# Side-chain requirements of a nanobody against a DUF2141 protein

The target is a DUF2141 domain-containing protein from *Cyclobacterium*, and the sequence used may be one domain of it.

Target: MINQTILILFTLLMGLYLPDNSAQLTIQVEVPDTDSGFVQLLLFKGDKGFPEQATEALETATAKVQSGKAIFKFENLETGIYAVSAFYDADGDGVMRKNLFGIPKDRYGFSNDARAAFSAPTFDSASFSLSLGEHTISFTLK

Starting nanobody (VHH): DVQLQESGGGLVQAGGSLRLSCAASGSISKFYSAGWWRQAPGKEREFVARITRLGSIKLADSVKGRFTISIDSAENTLALQMNRLKPEDTAVYYCFAALFQEYWGQGTQVTVSS

Co-folded model of the target and the binder:
């Protein structure tokens, strides 16, 4: 009787601590020598729209820069292949401005610190895998 | 693609009020910021008001204390409440939204008569 009651209670408590059924992602965006302004971020699942078609992004987010960092947290993500793009936005207006040659005027970056010489990086170069549970990535805006 | 459509413009007496609305084809909560610019005849387009997704509001000095910007998430609209209107507020008012790129509405005319 008492052992059955204790077993049921342990089973209920164990149910409250079930393994994660989704991915959780923390993104640390480094913005060197900066203590103000914002980072605007796009989270892509798969390559569609990467890196700047924001309407194709799974998530969009804004975080304040504090002590050279902006931190983003996403919960309840599906497993799969993702990539991130972000830019520094000093006044928070949300527009990535470009010069006459189509090059961003503000600092920007991609997951894995991906780069390409004469174009935006490929999705594959910026991609990372999310399995169930917690993940942390970081990259730097330059 | 994002489409923005303004409504609520018109003719009003000086000292009166108008409320502009801007409807978005996608979820307005996805944008990094949304706001209003205006252009009077023969002048450059000028900033009026902006709200960011973090809730930060910026207003042009010329409208501060008279205009209020807000987002109605339930109706998926951006609003500009314009009070104590002056003849110099006469312009075409454009809704804009920012999501890496700028997106602009077609504009709505506001005319403030003496």
């Amino acid at each position: 009787m008492i052992n059955q009651t204790i077993l049921i209670l342990f089973t209920l408590l164990m149910g409250l601590y079930l393994p994660d059924n989704s991915a959780q992602l923390t993104i640390q965006v480094e913005v060197p020598d900066t203590d103000s302004g914002f980072v605007q971020l796009l989270l892509f699942k798969g390559d569609k729209g990467f890196p700047e078609q924001a309407t194709e992004a799974l998530e969009t987010a804004t975080a304040k820069v504090q002590s050279g960092k902006a931190i983003f947290k996403f919960e309840n993500l599906e497993t799969g292949i993702y990539a991130v793009s972000a830019f520094y936005d000093a006044d928070g207006d949300g527009v990535m401005r470009k010069n006459l040659f189509g090059i961003p005027k503000d600092r920007y970056g991609f997951s894995n610190d991906a780069r390409a010489a004469f174009s935006a990086p490929t999705f594959d170069s910026a991609s990372f895998s999310l399995s169930l549970g917690e993940h942390t990535i970081s990259f730097t805006l330059k | 693609d994002v489409q923005l459509q303004e409504s609520g413009g018109g003719l009003v007496q000086a000292g009166g009020s108008l409320r502009l609305s801007c409807a978005a084809s996608g979820s307005i909560s996805k944008f990094y910021s949304a706001g209003w610019w205006r252009q009077a005849p023969g002048k450059e387009r000028e900033f009026v008001a902006r709200i960011t997704r973090l809730g930060s509001i910026k207003l042009a000095d010329s409208v501060k204390g008279r205009f209020t910007i807000s987002i109605d998430s339930a109706e998926n609209t951006l609003a500009l409440q314009m009070n104590r209107l002056k003849p110099e507020d006469t312009a075409v008012y454009y809704c804009f939204a920012a999501l890496f790129q700028e997106y602009w509405g077609q504009g709505t005319q506001v005319t403030v008569s003496s």

The site comprises strand residues Phe38, Gln40 to Leu42, Leu58 to Lys64 and Phe87, helical Ala54 and Thr55, and loop residues Glu52, Ala57 and Asp91 to Arg97. Nanobody numbering is sequential along the chain. All structures and binding changes here come from computational prediction, without measurement.

## L54A

Computed binding goes down when CDR2 carries L54A. Leu54 rests against the target's Phe38 and Thr62, whereas alanine only grazes Phe38, and the binder's neighbouring Arg53 stops packing on Thr62. A methyl group is probably too small to cover this patch.

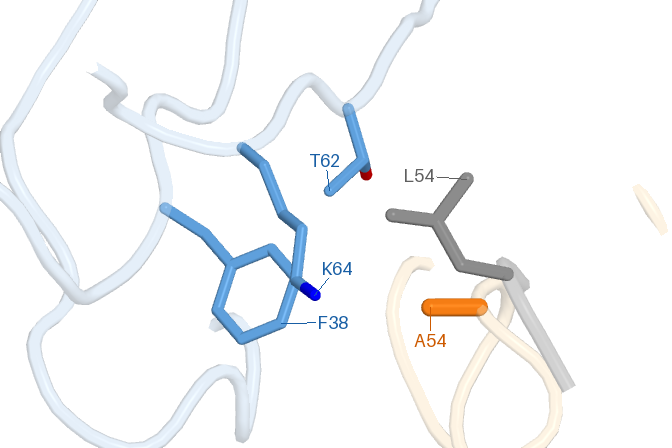
L54A beside target Phe38, Thr62 and Lys64, with the old side chain gray, the new one orange and target residues blue. In every panel, a dashed line is a polar contact in that particular model; the description keeps to bonds found in a majority of the models.

## K30F, R53F and Y103S

Combining K30F in CDR1, R53F in CDR2 and Y103S in CDR3 brings a large predicted loss, with no reliable pose. Lys30 hydrogen-bonds to the backbone of target Ala57, and Arg53 to both the backbone and side chain of target Thr60. Phenylalanine side chains can make none of these bonds. Tyr103 merely brushes target Thr55, although the individual effects cannot be separated.

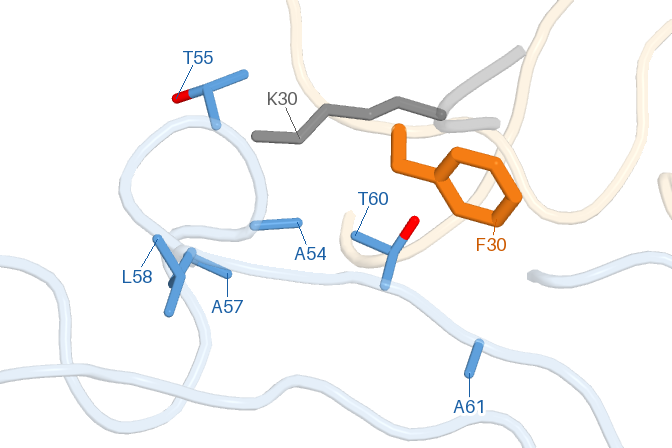
K30F, laid onto the earlier design's pose, near target Ala57, Leu58 and Thr60.

## R53D, F100Y and E102Q

The modelled interaction gets much weaker with R53D in CDR2 plus F100Y and E102Q in CDR3, and the candidate cannot be placed with confidence. Aspartate lacks the donor groups Arg53 offers target Thr60. Tyrosine adds a hydroxyl where Phe100 meets the target's nonpolar Leu42, Phe87 and Met96. Glutamine removes the charge behind Glu102's salt bridge to target Arg97. Any of these could contribute.

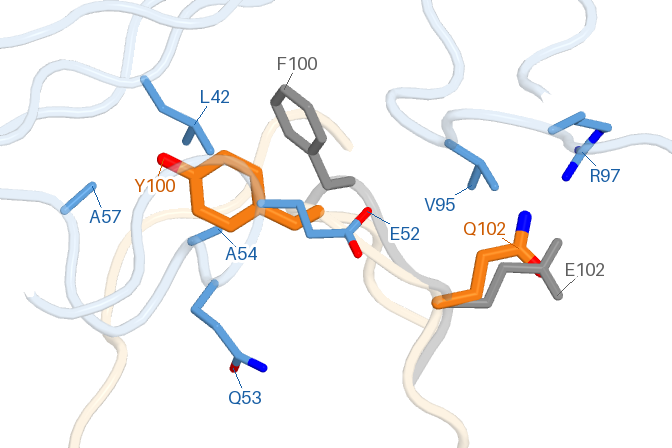
F100Y and E102Q, laid onto the earlier design's pose, with target Leu42, Glu52, Val95 and Arg97.

## S33G

On its own, S33G in CDR1 is expected to hurt badly. Ser33 lies against target Asp93 and hydrogen-bonds to its backbone, while the glycine candidate has no dependable pose. Losing the hydroxyl probably removes an anchor to this target loop, and glycine may also loosen CDR1.

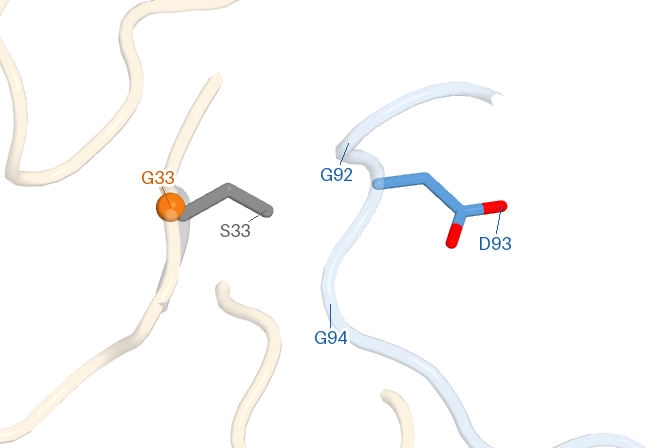
S33G next to target Gly92, Asp93 and Gly94.

## Y32S, L99K and F100Y

Computed binding falls steeply with Y32S in CDR1 and L99K and F100Y in CDR3, leaving the pose uncertain. Tyr32 covers target Gln40, Thr60, Ala61 and Gly94, a surface serine cannot span. Lysine brings a charge to where Leu99 meets target Ala54 and Thr60, and position 100 again gains a hydroxyl. All could disrupt nonpolar packing, but none is tested alone.

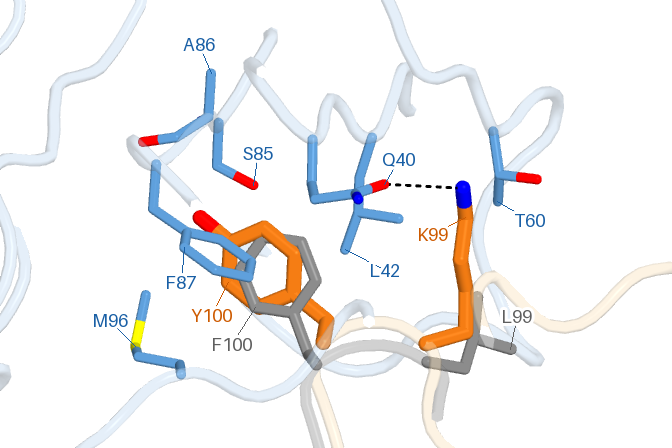
F100Y and L99K among target Gln40, Leu42, Thr60, Phe87 and Met96.

## F100L

The CDR3 mutation F100L gives a predicted gain and is carried forward. Leucine keeps phenylalanine's contacts with target Leu42, Phe87 and Met96, adds Glu52, and preserves the backbone-to-backbone hydrogen bonds with target Gly94 and Met96. A smaller, more flexible hydrophobe may fit this pocket more comfortably.

The rest of the binder adjusts. Arg53 shifts its packing from target Thr62 to Thr60, Tyr32 leaves target Ala61, and Arg50 loses a hydrogen bond to the backbone of target Asp91.

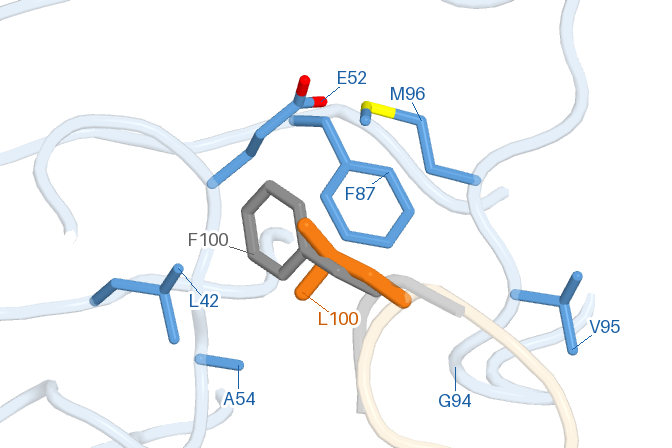
F100L with target Leu42, Glu52, Phe87 and Met96.

## A98L

Added to the best design so far, which now contains Leu100, A98L in CDR3 is predicted to be very harmful. Ala98 sits against target Gly94, and no convincing pose emerges with leucine. Packing against glycine means approaching the target's backbone closely, so there is probably little room for a larger side chain.

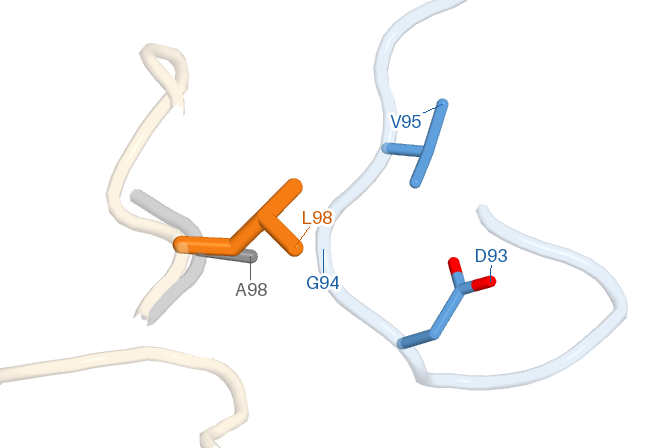
A98L facing target Asp93, Gly94 and Val95.

## K30T, R53F and L100I

A large predicted loss follows K30T in CDR1, R53F in CDR2 and L100I in CDR3, with no trustworthy pose. Threonine may be too short to reach target Ala57 as Lys30 does, and phenylalanine gives up Arg53's hydrogen bonds to target Thr60. Isoleucine branches nearer the backbone, which could disturb Leu100's pairing with target Gly94 and Met96. The dominant cause is unresolved.

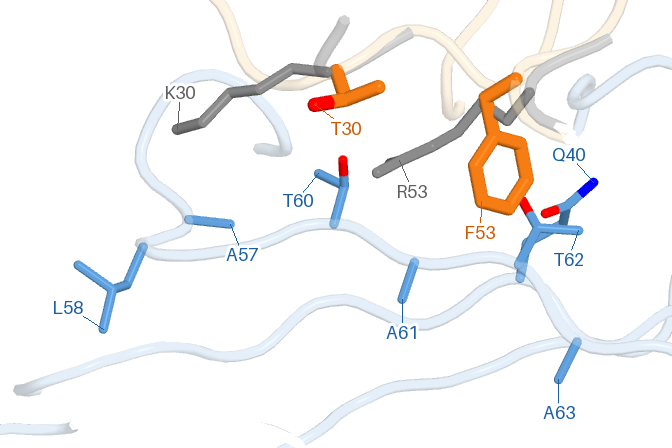
K30T and R53F, laid onto the earlier design's pose, near target Ala57, Thr60 and Thr62.

## R53Y

R53Y in CDR2 makes the modelled interaction much weaker. Tyrosine lies against target Ala61 and Thr62, but arginine's hydrogen bonds to target Thr60 disappear, as does the packing of binder Leu99 on that threonine. This single mutation suggests that aromatic contact is a poor substitute for hydrogen bonding here, consistent with the candidates containing R53F.

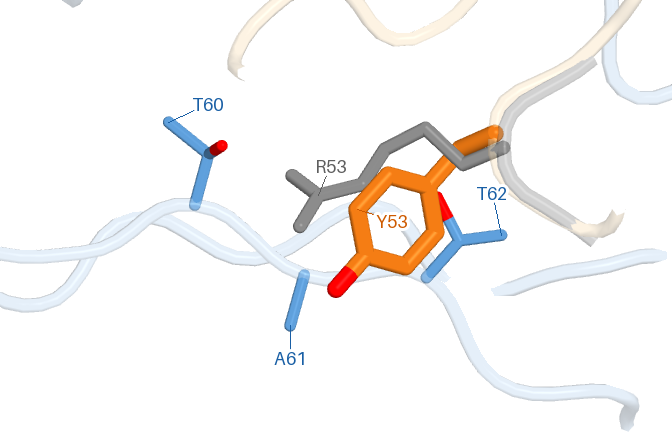
R53Y alongside target Thr60, Ala61 and Thr62.

## L99Y

With L99Y in CDR3, computed binding drops sharply and the pose becomes unreliable. Leu99 fits against target Ala54 and Thr60. Tyrosine's longer, rigid side chain may crowd this space, or its hydroxyl may be buried without a partner.

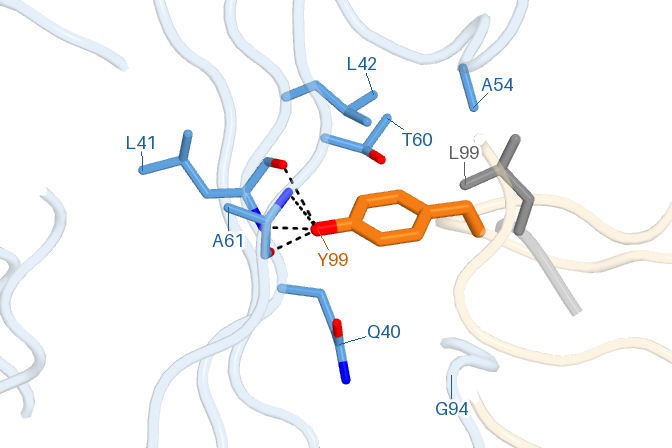
L99Y with target Gln40, Leu42, Ala54 and Thr60.

## Y32N, L54A and Y103F

Together, Y32N in CDR1, L54A in CDR2 and Y103F in CDR3 are expected to hurt greatly, and no pose is well supported. Asparagine removes the ring that covers target Gln40, Thr60 and Gly94, while Tyr103 has no stable target contact to lose. L54A was already unfavorable alone in the starting design, so the loss cannot be assigned wholly to position 32.

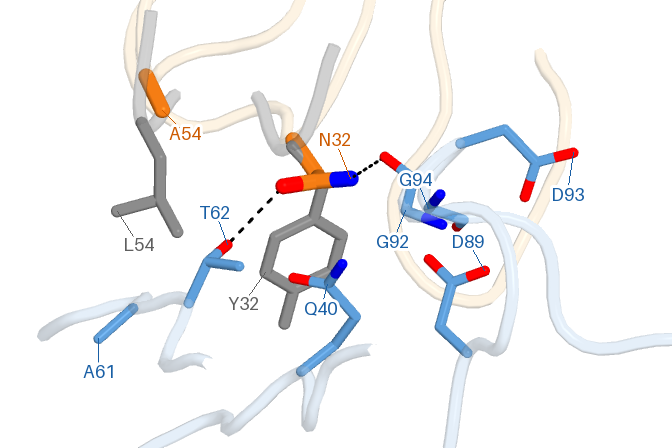
Y32N and L54A with target Gln40, Thr62 and Gly94.

## S33T, T52Q and E102D

The modelled interaction gets weaker with S33T in CDR1, T52Q in CDR2 and E102D in CDR3. Thr33 hydrogen-bonds to the backbone of target Gly92 as well as Asp93, but loses serine's packing on Asp93. Gln52 bonds to the backbone of target Gly92, which Thr52 only skims. The shorter Asp102 hardly reaches target Val95, where Glu102 packs. The added hydrogen bonds apparently fail to offset the lost packing or the cost of burying polar groups.

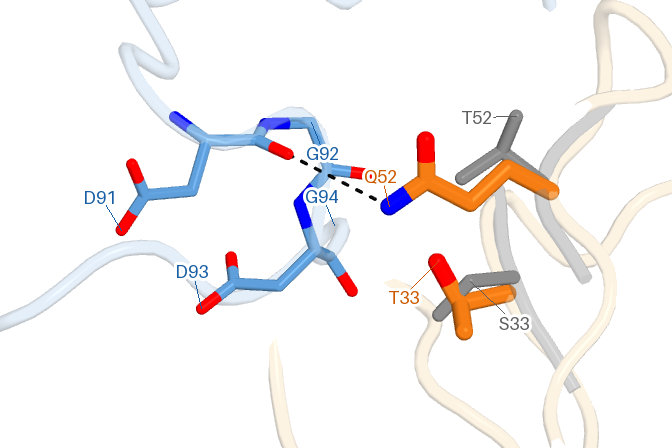
S33T and T52Q beside the target loop from Asp91 to Gly94.

## Y32F

Y32F in CDR1 is predicted to be helpful and joins F100L in the best design so far. Without the hydroxyl, the hydrogen bond to the backbone of target Leu41 is gone. The ring still covers target Gln40, Thr60 and Gly94, however, and now also meets Leu42. Nonpolar packing seems to be worth more here than that bond.

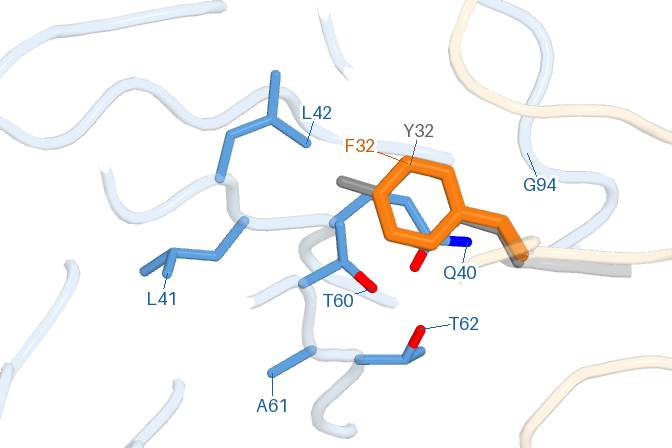
Y32F among target Gln40, Leu41, Leu42, Thr60 and Gly94.

## F32L, T52P and L99F

Computed binding goes far down with F32L in CDR1, T52P in CDR2 and L99F in CDR3, and the candidate lacks a credible pose. Leucine cannot reproduce Phe32's flat surface against target Gln40, Leu42, Thr60 and Gly94. Proline may distort CDR2 near target Gly92, and phenylalanine may crowd Leu99's place beside target Ala54, as suspected for tyrosine. Their shares of the loss are unknown.

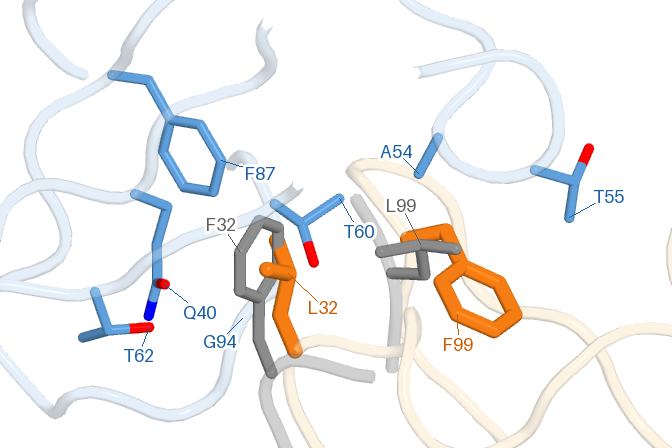
F32L and L99F with target Gln40, Ala54, Thr60 and Gly94.

## K30R, R53Q and S56I

K30R in CDR1, with R53Q and S56I in CDR2, makes the modelled interaction stronger, and all are kept. Arg30 retains lysine's hydrogen bonds to target Ala57 and Thr60, while its branched guanidinium group also reaches the backbone of target Ala54 and Leu58. Gln53 gives up arginine's bond to the backbone of target Thr60, but bonds to the Thr60 side chain and to both the side chain and backbone of Thr62, and packs on Ala61. Ile56 meets target Phe38, whereas Ser56 has no lasting contact. Each change is plausible as a contributor, but the gain belongs to the combination.

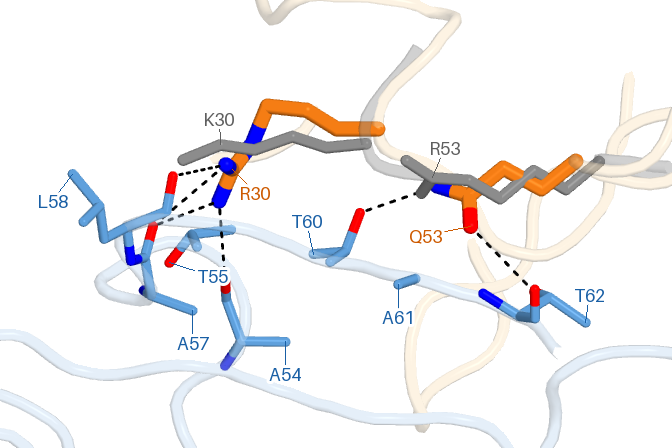
K30R and R53Q with target Ala54, Ala57, Leu58, Thr60 and Thr62.

## What the predictions favor at this site

The best design overall carries K30R, Y32F, R53Q, S56I and F100L. Its computed binding is far stronger than that of the start, and its interface is predicted with confidence.

Final nanobody: DVQLQESGGGLVQAGGSLRLSCAASGSISRFFSAGWWRQAPGKEREFVARITQLGIIKLADSVKGRFTISIDSAENTLALQMNRLKPEDTAVYYCFAALLQEYWGQGTQVTVSS

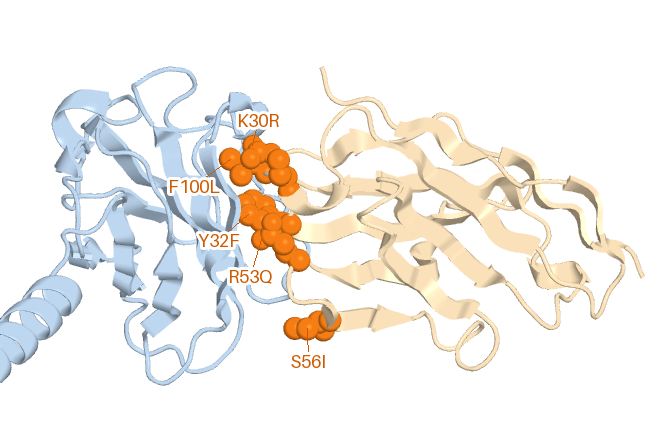
The whole final complex, with the target pale blue, the binder pale orange and side chains that differ from the start as orange spheres.

The predictions favor a nonpolar core around target Leu42: phenylalanine at binder position 32, and leucine at 100, where the backbone also pairs with target Gly94 and Met96. Close fits call for alanine at binder position 98 and leucine at 99. Target Phe38 suits aliphatic cover from binder Leu54 and possibly Ile56.

Around this core, the predictions favor long hydrogen-bond donors: arginine at binder position 30 for the target backbone at Ala54, Ala57 and Leu58, and glutamine at 53 for target Thr60 and Thr62. Binder Ser33 and Arg50 hold target Asp93, with Arg50 again bonded to the Asp91 backbone in the final model. Binder Glu102 packs on target Val95, without its initial salt bridge.

The clearest changes to avoid, each predicted to hurt alone, are glycine at binder position 33, tyrosine at 53 or 99, alanine at 54 and leucine at 98. Removing the ring at 32 or placing tyrosine at 100 also looks unfavorable, though that evidence comes only from combined mutations.